# Nanobody design against a GNAT family acetyltransferase

This site on a GNAT family acetyltransferase from the Terrabacteria group combines exposed aromatic rings with several acidic side chains and a few basic ones. A binder has to cover the rings while accommodating the charges beside them. All structures and effects described here came from computation, not from experiment.

Target sequence: MFLFFNHFDTIAGHPLTLKIIEKNPGDQQAIPFYYYNILLSGSDQPIGKISLRVGHNFHSYYNGNIGYEIDLAHRGHHYAAAACQMLFPLAKAHGMEYLDITCDEDNIASYKTLERLGVELLEICTPPQSYCYWNETIQPHRIYRLKLQ

Starting nanobody: QVQLVESGGGLVQPGGSLRLSCAASGFNLRLYRLAWFRQAPGKEREGVSWLDWSTGETTYVDSVKDRFTISRHNANNTVYLQMNMLKPEDTAIYYCAAGPLFFDSEKESRYPYWGQGTQVTVSS

In silico complex, binder last:
Amino acid sequence: MFLFFNHFDTIAGHPLTLKIIEKNPGDQQAIPFYYYNILLSGSDQPIGKISLRVGHNFHSYYNGNIGYEIDLAHRGHHYAAAACQMLFPLAKAHGMEYLDITCDEDNIASYKTLERLGVELLEICTPPQSYCYWNETIQPHRIYRLKLQ
Amino acid sequence: QVQLVESGGGLVQPGGSLRLSCAASGFNLRLYRLAWFRQAPGKEREGVSWLDWSTGETTYVDSVKDRFTISRHNANNTVYLQMNMLKPEDTAIYYCAAGPLFFDSEKESRYPYWGQGTQVTVSS
Repeated sequence: MFLFFNHFDTIAGHPLTLKIIEKNPGDQQAIPFYYYNILLSGSDQPIGKISLRVGHNFHSYYNGNIGYEIDLAHRGHHYAAAACQMLFPLAKAHGMEYLDITCDEDNIASYKTLERLGVELLEICTPPQSYCYWNETIQPHRIYRLKLQ
Repeated sequence: QVQLVESGGGLVQPGGSLRLSCAASGFNLRLYRLAWFRQAPGKEREGVSWLDWSTGETTYVDSVKDRFTISRHNANNTVYLQMNMLKPEDTAIYYCAAGPLFFDSEKESRYPYWGQGTQVTVSS
């Protein structure tokens, strides 16, 4: 049984606050994850969402441990990178030594966000057919690793 | 085995309404975003509406906003698309799709699971 931490339900910072939406134990393929609204601090209106998948398996290498979406009106302010960094203490509290972070090969905005975090590019590849979210139109992924120590 | 099955398409006059259904089986839907895509004759498949199962949040492309409503029924794992004030340009095959929550949710390439499609034809 996976044990979620409750004291990370609100992760306060500036300019952002992360507020928990769901703590999901996953299933046989999806590892457990925390799912957050991203808010500008002092606002109750979400500007995006971010998740942390805790642990590593075959599929998480291609999914990444962090996924995010920033609403179109709020893009271009480095909020995705800031929100990612706010999750590092939670990842460390679960004993994670690194995070895998992925984006599509042609997603310029997303890989520029990853560069700000100081990640190492491991490879650019098309996930294999055994990957749980494989489909006929799947795009190559950039797979980055961020060491947390 | 996961499966998505659409129903409810048909022929309707301009200004009319249709309700599409998408029955999902074999899914832990709280891991997924459900989406409706459509493909008009001679055009690329495009997203129409999205529903985040865990939060209930919905999104629409501008061309259908205020005319279409995506919704869910938790007990029977079904997603609906209520289409009102239909126009000839809404004529398309409508597809239900399911994909993971986390990134580029509007891109077709993020959806590994698809239904067979259901035809909607709007003509006088």

Residues are numbered sequentially along each chain, without an antibody numbering scheme. Substitutions always refer to the binder, and each round was compared with the working design, the best up to that point.

Initially, the binder's CDR1 lay against target Glu22, Phe33 and Tyr133, and its CDR2 reached target Tyr35 and Lys49. CDR3 spanned the target's aromatic residues and its acidic Glu69, Asp104 and Asp106.

## 1. p.Tyr111Leu/p.Pro112Ile

The predicted effect of p.Tyr111Leu/p.Pro112Ile in CDR3 was negative, and both substitutions were dropped. Binder Tyr111 had grazed target Asn135, whereas leucine made no lasting contact. Ile112 retained proline's contact with target Tyr133 and added Asn135, but the pose shifted and binder Ser109 lost target Asn135 and Thr137.

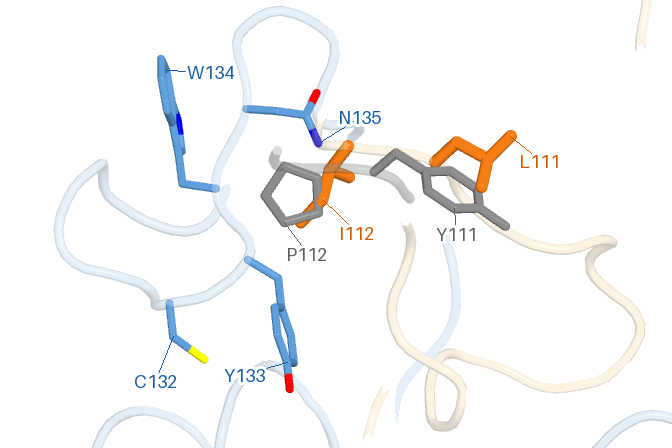
Substitutions p.Tyr111Leu/p.Pro112Ile near target Tyr133 and Asn135, with old side chains gray, new ones orange and target residues blue. Each close-up shows one of several predicted models, with close polar atoms joined by dashes; the discussion ignores those that don't recur across predictions.

## 2. p.Tyr111Leu

Alone, p.Tyr111Leu was predicted to diminish binding and was discarded. The variant could not be placed reliably on the target. Tyrosine's marginal contact with target Asn135 hardly explained this, so its ring may instead have supported the shape of CDR3.

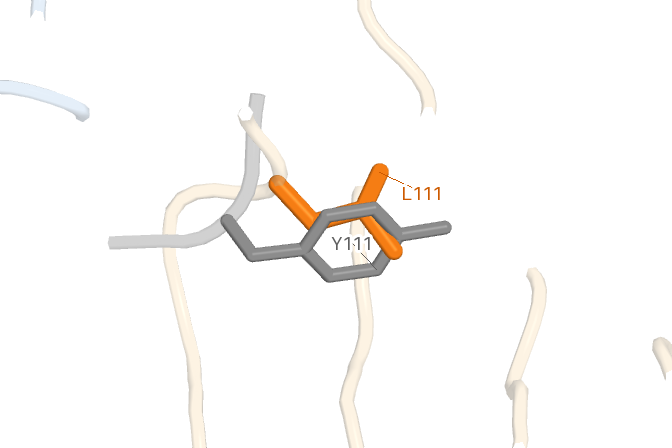
The p.Tyr111Leu site, with no target residue close enough to draw.

## 3. p.Phe103Gly

With p.Phe103Gly in CDR3, the modelled interface deteriorated, so phenylalanine stayed. Its ring had rested on target Tyr68, while glycine only brushed Tyr68 and Glu69. The binder's next two residues also lost hydrogen bonds. Removing the side chain probably sacrificed buried surface and loosened the loop.

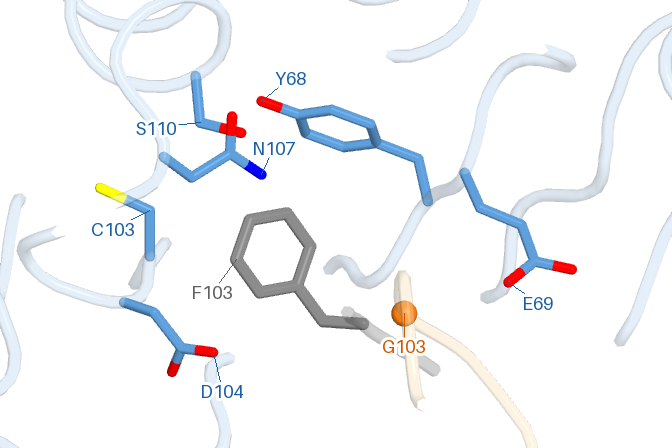
Substitution p.Phe103Gly beside target Tyr68 and Glu69.

## 4. p.Leu101Lys

The CDR3 substitution p.Leu101Lys was predicted to boost binding and entered the working design. Leucine had leaned on target Tyr35; lysine lay along target Phe33 and formed a salt bridge with Glu22. A hydrocarbon stem with a charged tip apparently suited this border between rings and acid, although binder Arg33 lost its salt bridge to target Glu69.

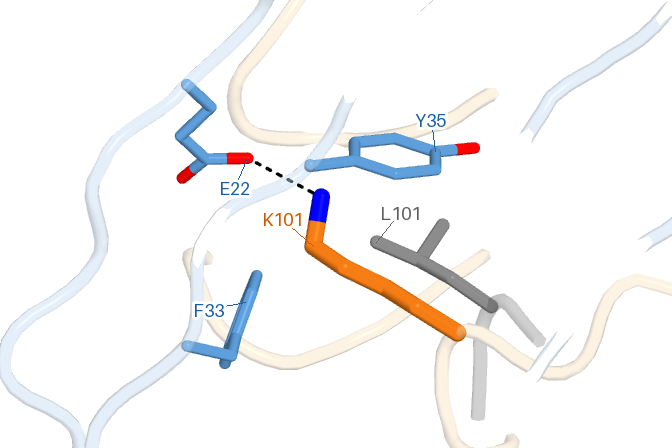
Substitution p.Leu101Lys with target Glu22, Phe33 and Tyr35.

## 5. p.Tyr111Arg

The p.Tyr111Arg variant was predicted to bind much more weakly and was set aside. Tyrosine had only skimmed target Asn135, yet with arginine no dependable pose emerged. As with leucine, a disturbed loop conformation was a possible cause.

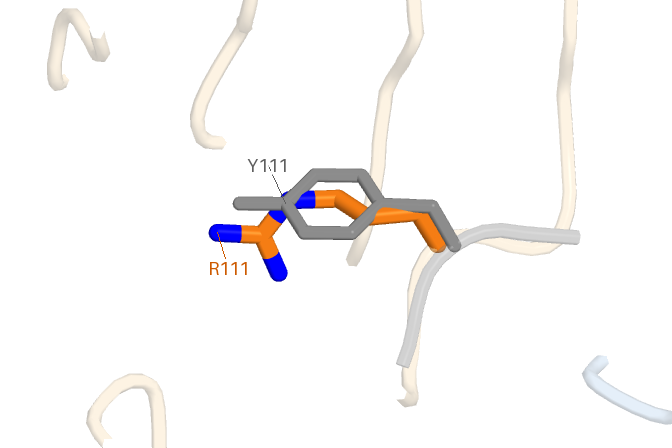
The p.Tyr111Arg site, where no target residue is near enough to show.

## 6. p.Arg30Leu/p.Tyr111Asn

Combining CDR1 and CDR3 changes in p.Arg30Leu/p.Tyr111Asn had a negative predicted effect, and neither was kept. Binder position 30 traded a backbone hydrogen bond to target Asn24 for packing against Asn24 and Gly26, while binder Asn111 found no stable partner. The pose moved and binder Ser109 again lost its contacts, resembling round 1, though the substitutions' effects could not be separated.

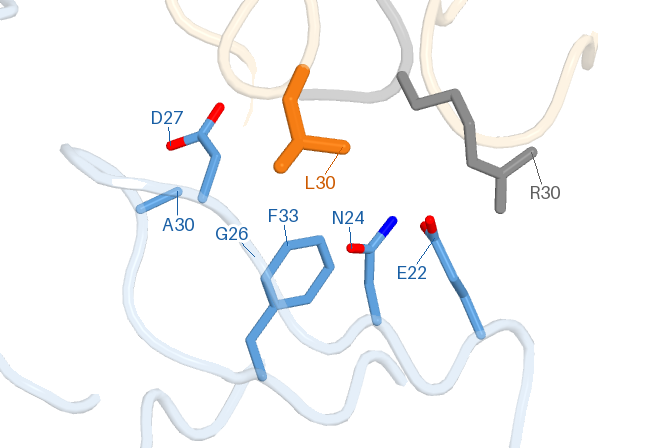
Substitution p.Arg30Leu near target Glu22, Asn24 and Gly26.

## 7. p.Leu31Arg

The modelled interface deteriorated sharply with p.Leu31Arg in CDR1, leaving the working design unchanged. Leucine had touched target Ala30 and Phe33, but arginine kept only Ala30, and binder Arg30 lost its backbone hydrogen bond to target Asn24. A long, charged side chain seemed poorly suited to this nonpolar patch.

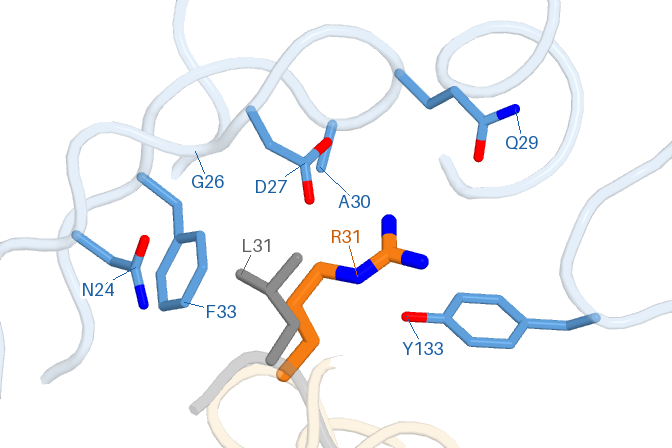
Substitution p.Leu31Arg beside target Ala30 and Phe33.

## 8. p.Phe103Tyr

The predicted effect of p.Phe103Tyr was neutral, and it was not adopted. Phenylalanine had contacted target Gly67 and Tyr68; tyrosine instead sat against target Asn63 and hydrogen-bonded to its backbone. The new contacts may simply have offset the old ones.

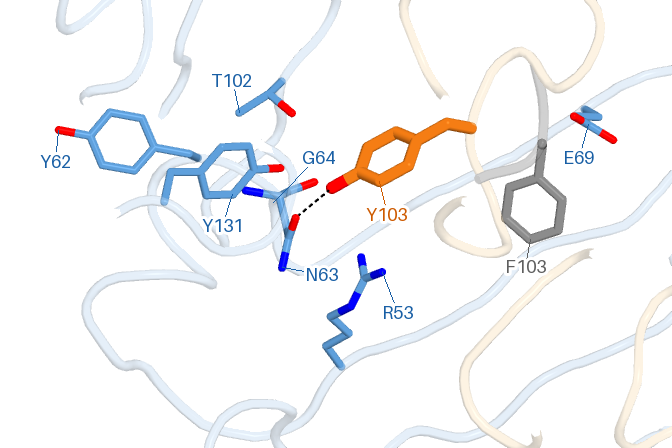
Substitution p.Phe103Tyr near target Tyr62, Asn63 and Gly64.

## 9. p.Lys107Arg

With p.Lys107Arg in CDR3, the nanobody was predicted to bind more tightly, and arginine was carried forward. Lysine had paired with target Asp104, whereas arginine lay against that residue and formed salt bridges to both it and Asp106. The broad guanidinium group probably spanned the acids better. Binder Ser105 also regained hydrogen bonds to target Glu69.

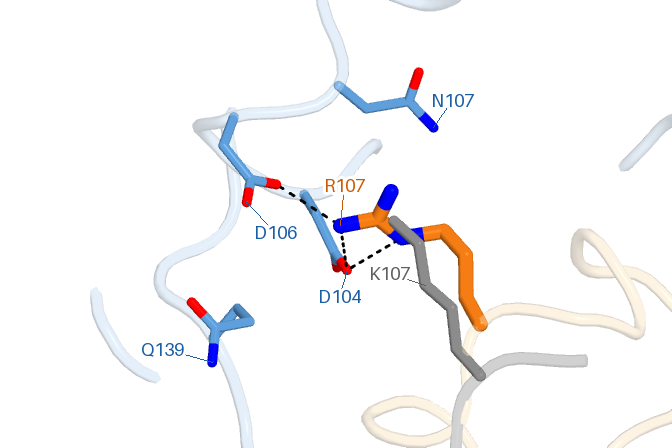
Substitution p.Lys107Arg facing target Asp104 and Asp106.

## 10. p.Asp104His/p.Pro112Asp

The CDR3 pair p.Asp104His/p.Pro112Asp was predicted to diminish binding greatly and was rejected. Binder Asp104 had sat near the like charge of target Glu69, and binder Pro112 against target Tyr133. The variant gave no trustworthy pose, so new contacts could not be read. Putting a charge against the ring may have been costly, but neither substitution was tested alone.

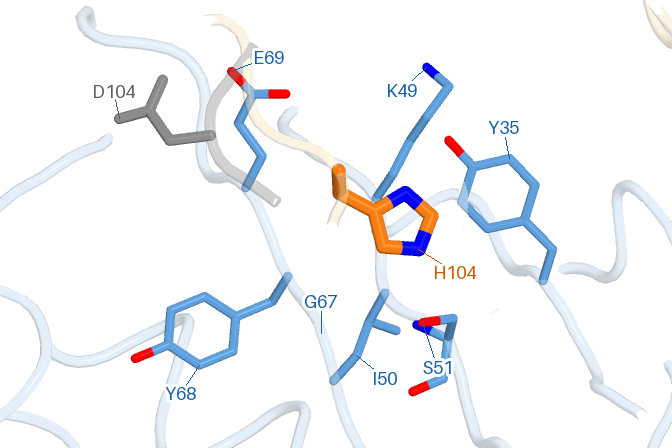
Substitution p.Asp104His, laid onto the earlier design's pose, near target Lys49, Tyr68 and Glu69.

## 11. p.Arg33Thr/p.Arg107His

For p.Arg33Thr/p.Arg107His, in CDR1 and CDR3, the predicted effect was strongly negative, and both arginines stayed. Binder Arg33 had paired with target Glu69, and binder Arg107 with target Asp104 and Asp106. Neither shorter, largely uncharged replacement held a contact. Losing these salt bridges was the likely cause, with each position's share unknown.

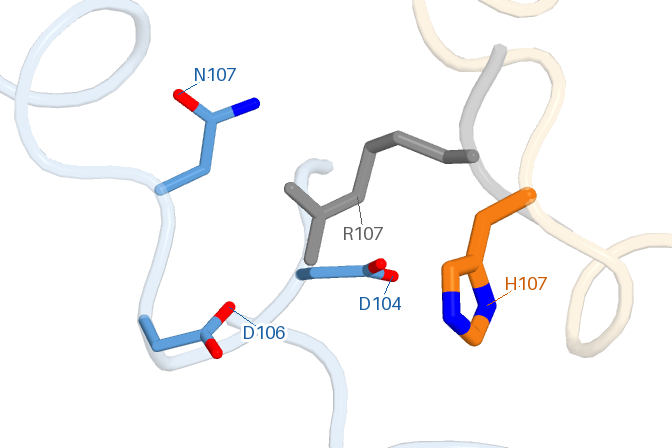
Substitution p.Arg107His opposite target Asp104 and Asp106.

## 12. p.Asp104Pro

The modelled interface improved with p.Asp104Pro, which joined the working design. Binder Asp104 had faced target Glu69, while proline nestled among target Tyr35, Lys49, Gly67 and Tyr68. Binder Phe102 also gained contacts with target Ser51 and Tyr133. Relief of charge repulsion, added packing and a stiffer loop could all have contributed.

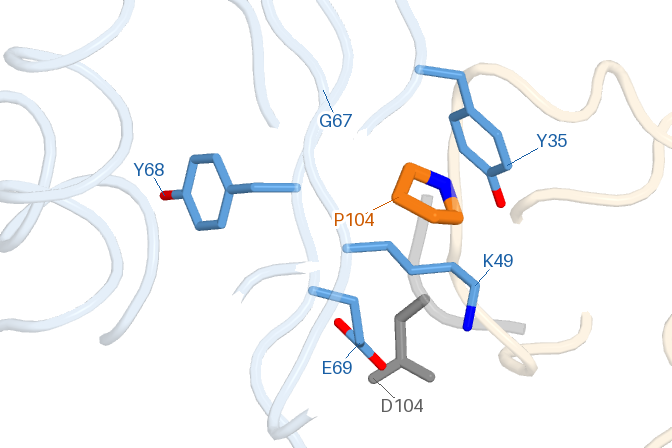
Substitution p.Asp104Pro, with the old binder laid onto the new pose, among target Tyr35, Lys49, Tyr68 and Glu69.

## 13. p.Ser109Thr

Predicted binding was essentially unchanged by p.Ser109Thr in CDR3, so serine remained. Both residues hydrogen-bonded to target Asp104, and threonine's extra methyl group apparently added nothing useful.

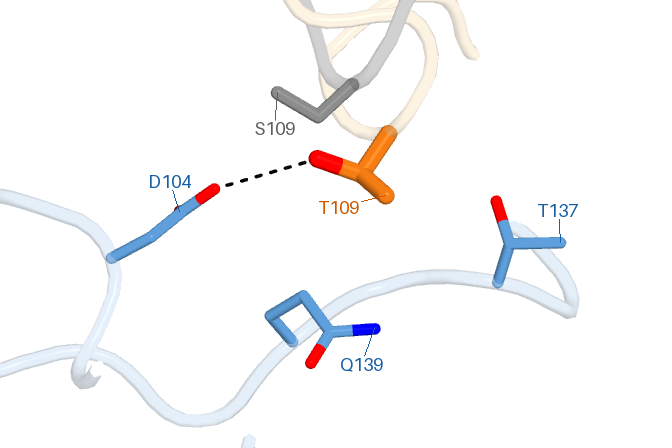
Substitution p.Ser109Thr near target Asp104, Thr137 and Gln139.

## 14. p.Leu31Val/p.Phe103Leu

Together, p.Leu31Val/p.Phe103Leu had a positive predicted effect, and both were retained. Binder Val31 kept leucine's contacts with target Gly26 and Phe33 and added Asp27 and Ala30. Binder Leu103 touched target Asn63, as phenylalanine had by then, and also Tyr133. Smaller hydrophobic side chains may have let the loops settle closer, though neither could be credited individually.

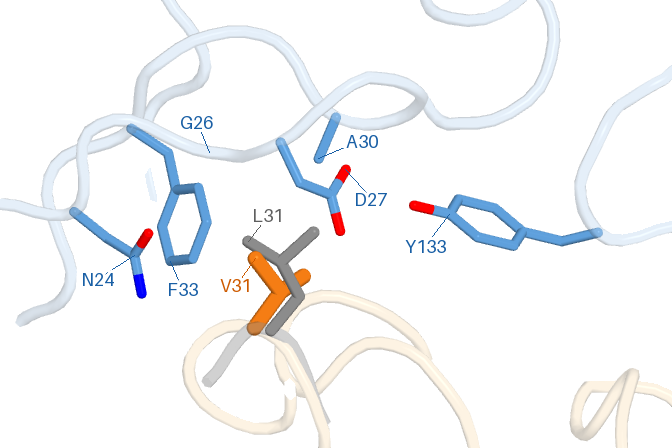
Substitution p.Leu31Val among target Gly26, Asp27, Ala30 and Phe33.

## 15. p.Arg110Asp

The CDR3 charge reversal p.Arg110Asp was predicted to weaken binding and was not kept. Arginine had formed a salt bridge with target Asp104, whereas aspartate made no persistent contact and was presumably repelled. Binder Ser105 also lost its hydrogen bonds to target Glu69.

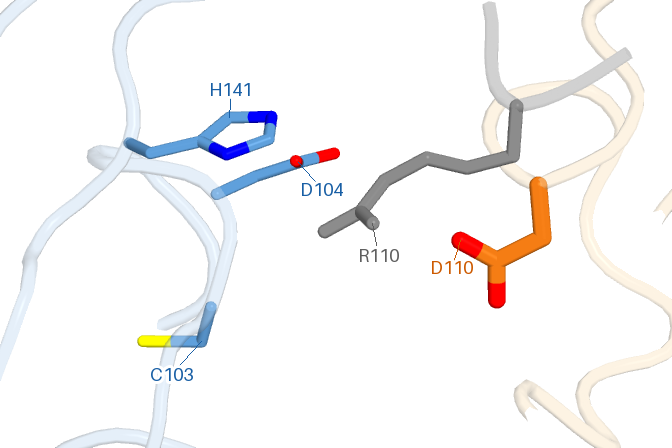
Substitution p.Arg110Asp near target Cys103, Asp104 and His141.

## The resulting design

The best design came from round 14 and carried p.Leu31Val/p.Leu101Lys/p.Phe103Leu/p.Asp104Pro/p.Lys107Arg. It was predicted to bind far more tightly than the starting nanobody, with a confidently modelled interface.

Final nanobody: QVQLVESGGGLVQPGGSLRLSCAASGFNLRVYRLAWFRQAPGKEREGVSWLDWSTGETTYVDSVKDRFTISRHNANNTVYLQMNMLKPEDTAIYYCAAGPKFLPSERESRYPYWGQGTQVTVSS

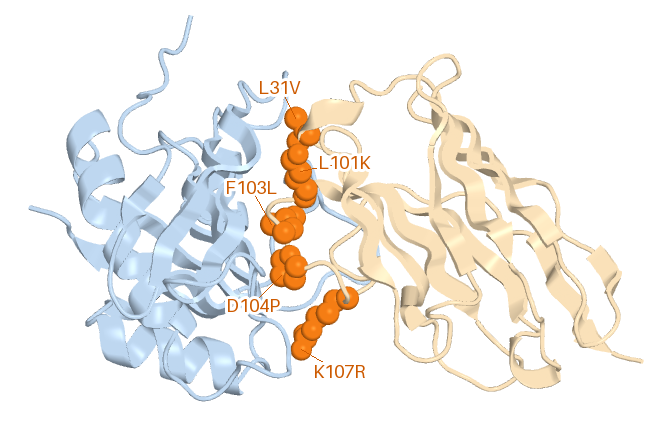
The final complex, with the target pale blue, the binder pale orange and side chains that differ from the start as orange spheres.

## What the target asks of a binder

The predictions favored positive charge opposite the target's acids: binder Lys101 at Glu22, binder Arg107 at Asp104 and Asp106, and binder Arg110 at Asp104. At binder position 104 they preferred proline to aspartate, although proline's own packing was not evident in the final model.

Around target Phe33 and Tyr133, they favored nonpolar side chains at binder positions 31, 100, 102, 103 and 112, with Val31 and Leu103 supported only as a pair. Hydrogen bonds from binder Ser105 to target Glu69 and from binder Ser109 to target Asn135 reinforced the modelled interface.

The predictions argued against arginine at binder position 31, glycine at 103, aspartate at 110 and removing Arg33 and Arg107 together. They also favored keeping binder Tyr111: despite its sparse contacts, every variant that replaced it was predicted to bind more weakly.